Variants of a minibinder against a HutD-family protein

A tyrosine on one of the target's strands is the landmark of this site, with several binder side chains gathered around it. The target is a HutD-family protein from Paracoccaceae, and the binder has 72 residues. All structures and binding changes here come from computation, and none has been measured in the lab.

Target: MELPLHLPASAYRTMPWKNGTGATDEVWLWPPRGDRDAFSIRISRAPILTDGGFSAFAGADRVITLIEGAGLVLDFGSRSEHLAPLAPFRFDTGLAPVGRPVGGPVRVFNVMADRDAWTIARAAVLEKGMDEAAGLTVLFALEPQQAETGGRLHYLARQDTLICGPGPLRRGGRALVVALAPAG

Starting binder: LSRKVKVKEAAEVESGSGEDLLMIELEEHVDQAEARAVAERVLKERGIKYDSYTVKVEPSGDSSFVVVELNR

Predicted complex (target, then binder):
Amino acid sequence: MELPLHLPASAYRTMPWKNGTGATDEVWLWPPRGDRDAFSIRISRAPILTDGGFSAFAGADRVITLIEGAGLVLDFGSRSEHLAPLAPFRFDTGLAPVGRPVGGPVRVFNVMADRDAWTIARAAVLEKGMDEAAGLTVLFALEPQQAETGGRLHYLARQDTLICGPGPLRRGGRALVVALAPAG
Amino acid sequence: LSRKVKVKEAAEVESGSGEDLLMIELEEHVDQAEARAVAERVLKERGIKYDSYTVKVEPSGDSSFVVVELNR
Repeated sequence: MELPLHLPASAYRTMPWKNGTGATDEVWLWPPRGDRDAFSIRISRAPILTDGGFSAFAGADRVITLIEGAGLVLDFGSRSEHLAPLAPFRFDTGLAPVGRPVGGPVRVFNVMADRDAWTIARAAVLEKGMDEAAGLTVLFALEPQQAETGGRLHYLARQDTLICGPGPLRRGGRALVVALAPAG
Repeated sequence: LSRKVKVKEAAEVESGSGEDLLMIELEEHVDQAEARAVAERVLKERGIKYDSYTVKVEPSGDSSFVVVELNR
């Protein structure tokens, strides 16, 4: 894996759902060309227009974040979680909740990681600033910004993704940050 | 008539060295002359004041950024 990797939102690959009721933008799949149901890391952006069930991916953890829209309820049967905009929420992707958008359609950003390979060490929306990343970092730009990592400058549009290796990471604006540490 | 390149979004941001940048996202690729024309239009429309500026094009997927580094 060669990092840092800039994934422009304009280049995300749209993957229609089998049932024809929507589509998911594939942001990143690791390993590349691997099994999309047995991934090490899978990152996606998707609309949720109406109530619907989530797919289950046994053995992985997920951070889901509302990046557009007013709210989303995740109904796990025994309990419900109410997601506010830009508030990352972590759950076991082996669970398959029903997602219920509130106040209109939403768009979500998902980071899923195989639990045997990765631990989700941090998931937060952060203002501009600098961090020292210990592992792999998923940076999702919430506004246009310049970022610096790997000794290089990166110019990110709104909703671009930057996959970063260990080391210094400067964000020039507000971003969703998901830090992945090697498990074990 | 000169063509008018569509601006998808423009934002003032700060570089790592503390300089003011105007980042202009387009929906198409542009050359340096077109980028300068876009920069001048956006600077005027937004009333941004400056002593000097430089313009560069940063390709991004099927489009480009016009990055304006402001000295003000």

At the start, binder M23, K56, E58, F65 and V67 surround that tyrosine, Y155, while the binder's first strand lies against target P144. Each design is built on the best so far, the template, and compared with it.

The first replacement, V67D, changes a fourth-strand valine that rests on target Y155. What happens to predicted binding is that it falls sharply. No reliable pose emerges, plausibly because a carboxylate is costly to bury against an aromatic ring.

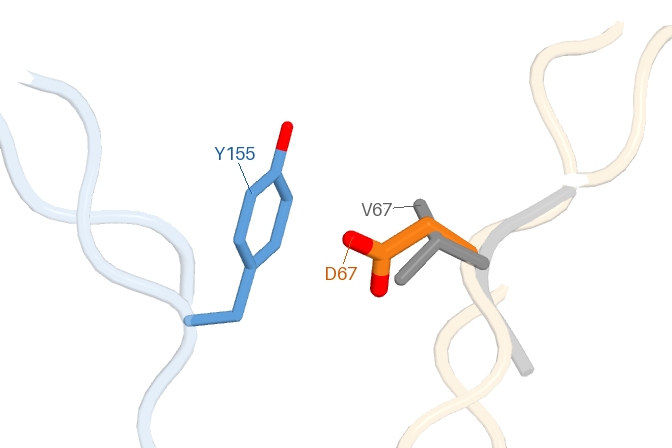
V67D laid onto the earlier pose near target Y155, with the old side chain gray, the new one orange and the target blue. Dashes in these pictures mark polar contacts in a single prediction; a bond that most other predictions lack is treated as absent in the text.

M23F changes a second-strand methionine lying against target P144, Q145 and Y155. The expected effect on affinity is strongly detrimental. The binder cannot be placed with confidence; a rigid ring may not fit where a flexible chain does.

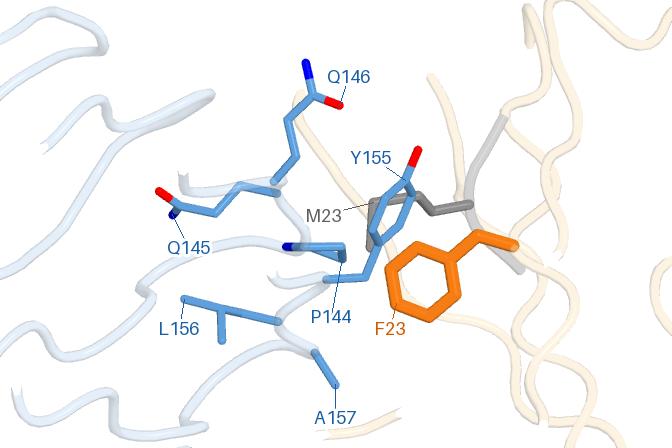
M23F with target P144, Q145 and Y155.

Let's talk about G16Y, at a loop glycine whose backbone hydrogen-bonds to target Q146. It hurts predicted binding. The pose becomes uncertain, leaving no contacts to explain why.

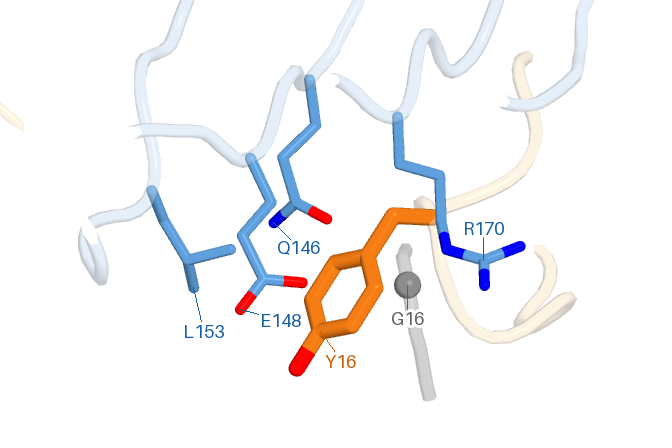
G16Y with target Q146, E148, L153 and R170.

K56I replaces a third-strand lysine that leans on target Y155 and hydrogen-bonds to it. Modelled binding worsens greatly, with no dependable pose. Branched isoleucine may lack the reach or polarity that suits this spot.

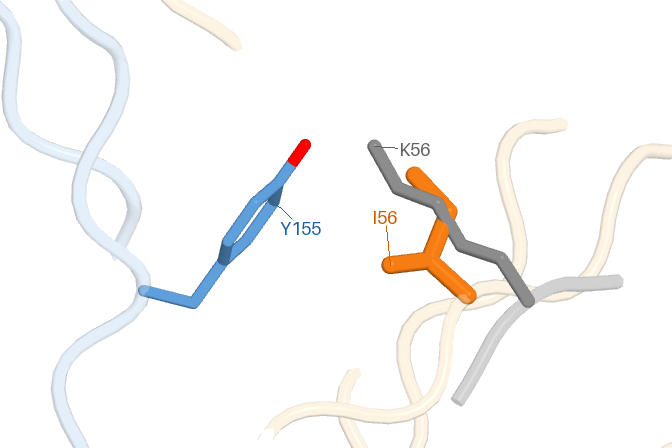
K56I beside target Y155.

G16L returns to the loop glycine bonded to target Q146. Predicted binding goes up sharply, and this becomes the template. Leucine keeps that bond, adds a backbone bond to target R170, and nestles against Q146, A147, E148 and R170. Binder V13 also gains contact with target P144 as binder E9 loses it. The added contacts may help, as may a less flexible loop.

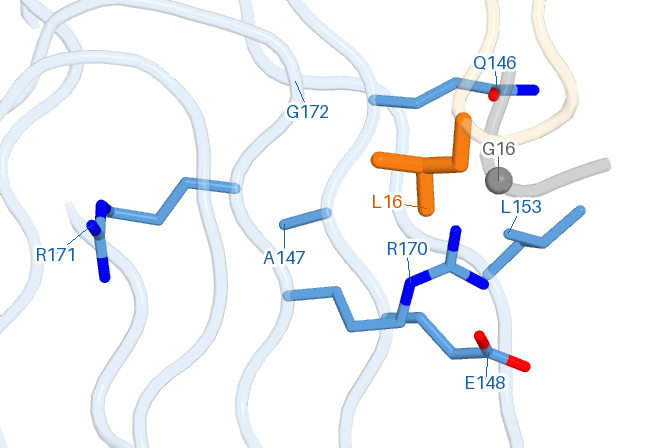
G16L with target Q146, A147, E148 and R170.

L16S trims that leucine, which spans target Q146 to E148 and R170. Essentially no effect on affinity is expected, and the template keeps leucine. Serine retains the Q146 backbone bond and touches E148, while contacts shift along the binder's first strand. Leucine's larger surface is apparently dispensable in this template.

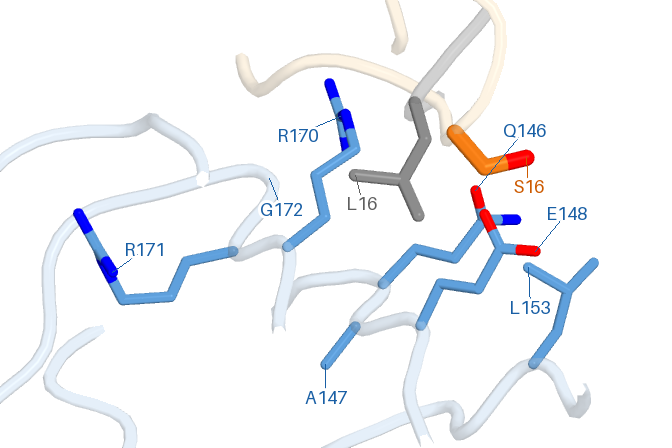
L16S with target Q146, E148 and R170.

Consider D62R, at a loop aspartate with no lasting target contact. It leaves predicted binding about the same and is not kept. The arginine hydrogen-bonds to the backbone of target S10, and binder S60 gains a backbone bond to S10 too. Such bonds may only repay the cost of displacing water.

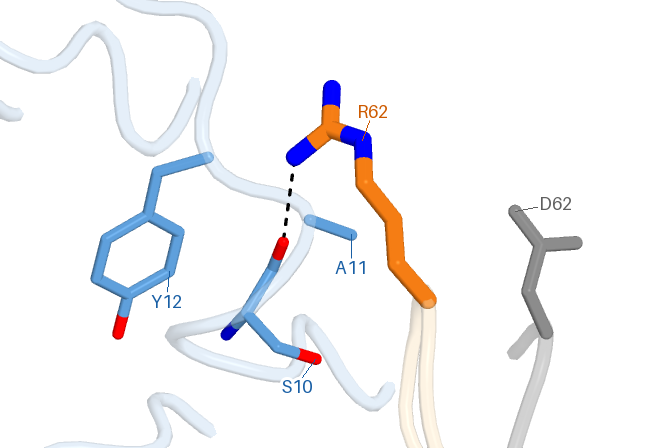
D62R with target S10, A11 and Y12.

In S15G+R36E+E58M+D62R, binder S15 only grazes target Q146, E58 rests on target Y155, and neither helical R36 nor D62 has a steady partner. Computed binding improves, and all four replacements enter the template. M58 stays on Y155, R62 bonds to target S10 and touches target A11, and S60 also bonds to S10, while binder K56 lets go of Y155. G15 and E36 add no contacts. No single replacement can take the credit, and D62R alone is neutral.

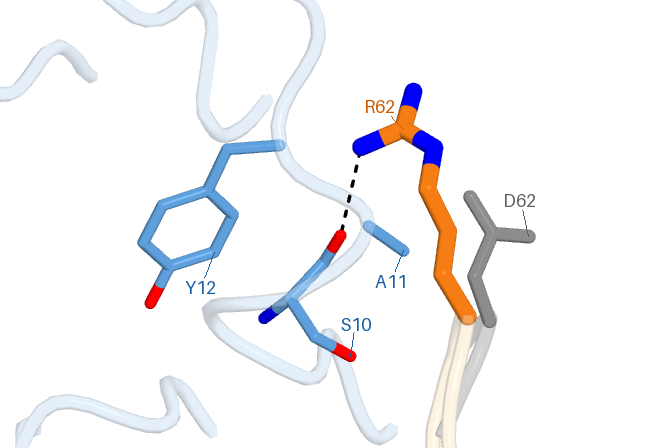
D62R with target S10, A11 and Y12, the old binder laid onto the new pose.

Next is E9S+A11I+L16M+E19K. Binder E9 forms a salt bridge with target R158 and, like binder A11, touches target P144; L16 lies on the patch around target Q146, which E19 only brushes. What happens to modelled binding is that it drops steeply. I11 still meets P144, and M16 reaches target L153 and R171 but loses the R170 bond, while S9 and K19 hold nothing. The lost salt bridge is a reasonable suspect, though it is not isolated.

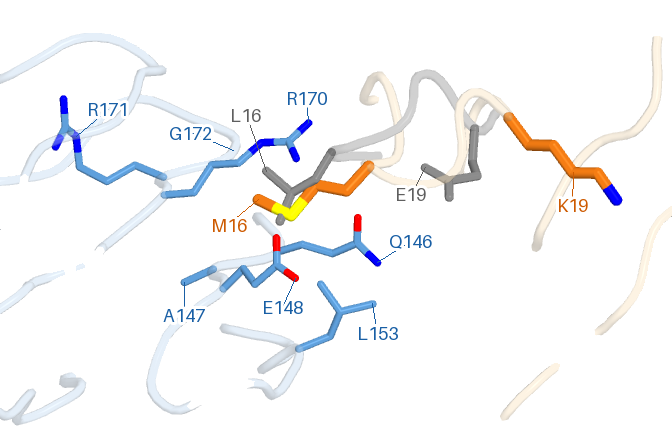
L16M+E19K with target Q146, L153, R170 and R171.

M23Q puts an amide in place of the methionine between target P144, Q145 and Y155. The predicted effect on affinity is severely detrimental. Glutamine hydrogen-bonds to the backbone of target L156 but gives up methionine's packing, suggesting that a nonpolar fit matters more here.

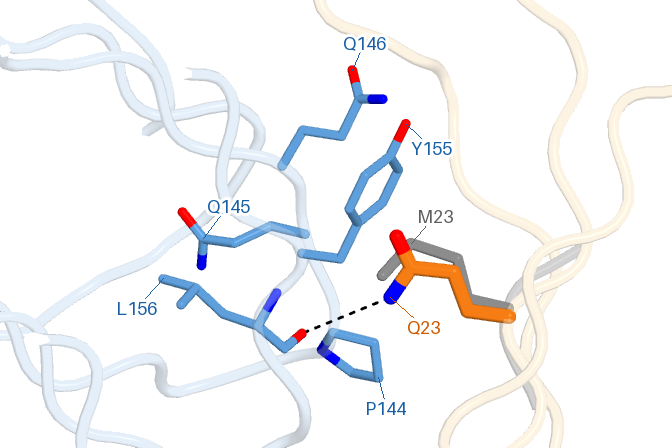
M23Q with target P144, Q145, Y155 and L156.

Take L16F, at the leucine against target Q146, A147, E148 and R170. It makes no real difference to computed binding, so leucine stays. The ring extends to target L153, R171 and G172, but the R170 backbone bond goes, as does binder V13's contact with target P144. Gains and losses may cancel.

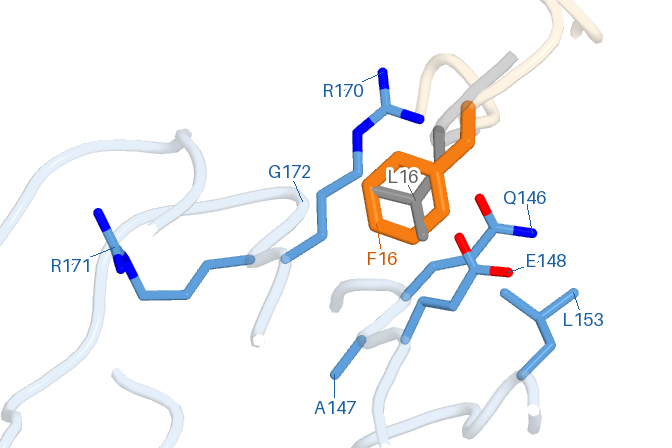
L16F with target Q146, L153, R170, R171 and G172.

F65I replaces a fourth-strand ring lying across target Y155, L156 and A157. Predicted binding improves, and I65 joins the template. Isoleucine only skims Y155 and A157, but binder K56 regains its bond and packing with Y155, and R62 settles against target S10. The smaller side chain may let its neighbours seat better.

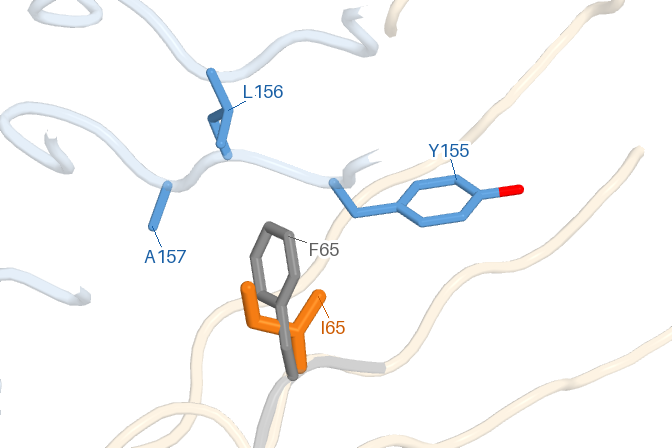
F65I with target Y155, L156 and A157.

L16S now comes on this newer template, again removing the leucine against target Q146 to E148 and R170. Modelled binding goes down. Serine hydrogen-bonds to Q146 and E148, but the R170 bond is lost, and binder V13 and L21 leave target P144 and Q146 respectively. Since the same replacement is neutral earlier, leucine's value seems to depend on the surrounding interface.

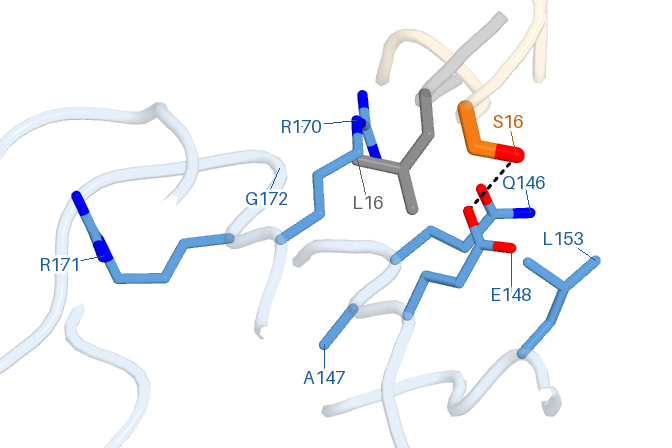
L16S with target Q146, A147, E148 and R170.

G61L adds a side chain to a loop glycine that just brushes target P8, S10 and A11. The expected effect on affinity is heavily detrimental. Leucine contacts target P8 and A11, but binder S60 and R62 lose their backbone bonds to S10, and K56 no longer leans on target Y155. Glycine probably allows the loop its close approach.

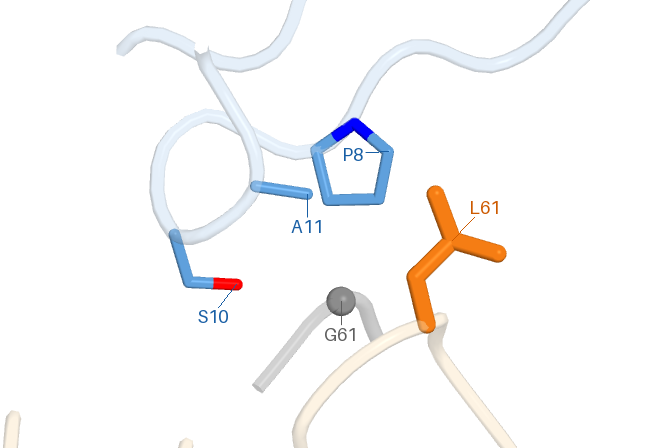
G61L with target P8, S10 and A11.

Let's turn to V13Y, at a first-strand valine resting on target P144. It hurts predicted binding. Tyrosine reaches target P144 and Q145, and binder R62 gains a bond to target Y12. However, binder M23 shifts from Q145 toward target L156 and A157, E9 slips off P144, and K56 loses its packing with target Y155. The ring may crowd the methionine.

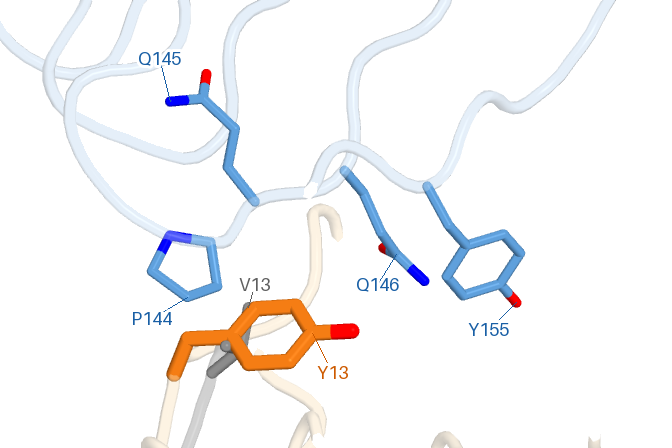
V13Y with target P144, Q145, Q146 and Y155.

G61Y revisits the glycine near target P8, S10 and A11. Computed binding worsens. Tyrosine touches target A11, and the same S10 backbone bonds and K56 packing vanish as with leucine, again suggesting that bulk displaces the loop.

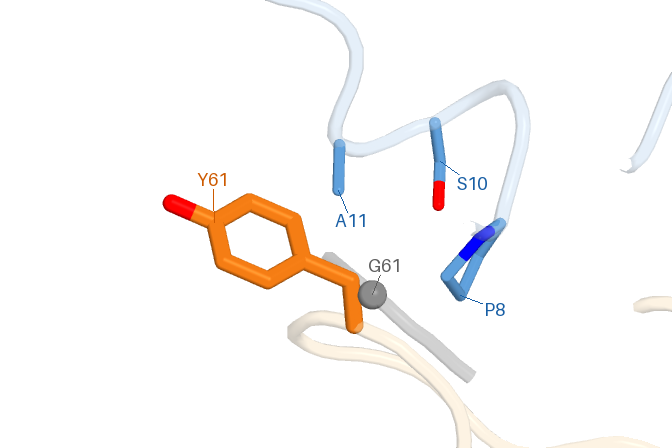
G61Y with target P8, S10 and A11.

M23V+K56N+S60D+R62V alters two regions: binder M23 and K56 contact target Y155, while S60 and R62 bond to target S10. Predicted binding goes far down. V23 hardly reaches Y155, N56 and V62 have no stable partners, and D60 touches target P8 while sitting near the like charge of target D160. Lost packing, lost bonds and repulsion could all contribute.

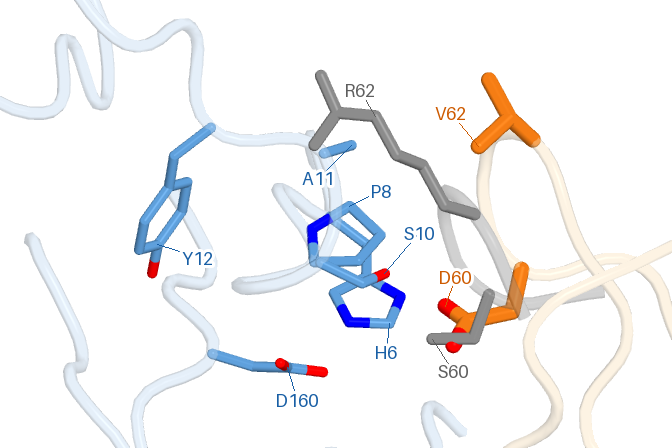
S60D+R62V with target P8, S10, A11 and D160.

The best design overall is the template that F65I produces. It carries S15G+G16L+R36E+E58M+D62R+F65I, has a confidently modelled interface, and is predicted to bind far better than the start.

Final binder: LSRKVKVKEAAEVEGLSGEDLLMIELEEHVDQAEAEAVAERVLKERGIKYDSYTVKVMPSGRSSIVVVELNR

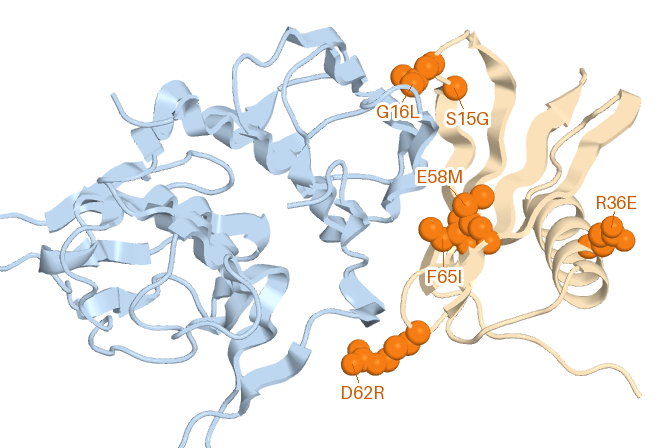
The final complex, with the target pale blue, the binder pale orange and side chains that differ from the start as orange spheres.

For this target, the predictions favor a mostly nonpolar cradle around its Y155: flexible methionine at binder position 23, valine at 67 and lysine at 56, with isoleucine preferred to phenylalanine at 65. Binder M58 sits there too, though its own contribution is untested. Target P144 is covered by small nonpolar side chains at binder positions 11 and 13, beside the salt bridge from binder E9 to target R158.

In the binder's loops, they favor leucine at 16 against target Q146 and R170, with phenylalanine comparable and serine adequate in only one template, and glycine at 61 so that its neighbours can bond to target S10. They argue against aspartate at 67, a ring or amide at 23, isoleucine at 56, tyrosine at 13 or 16, and bulk at 61.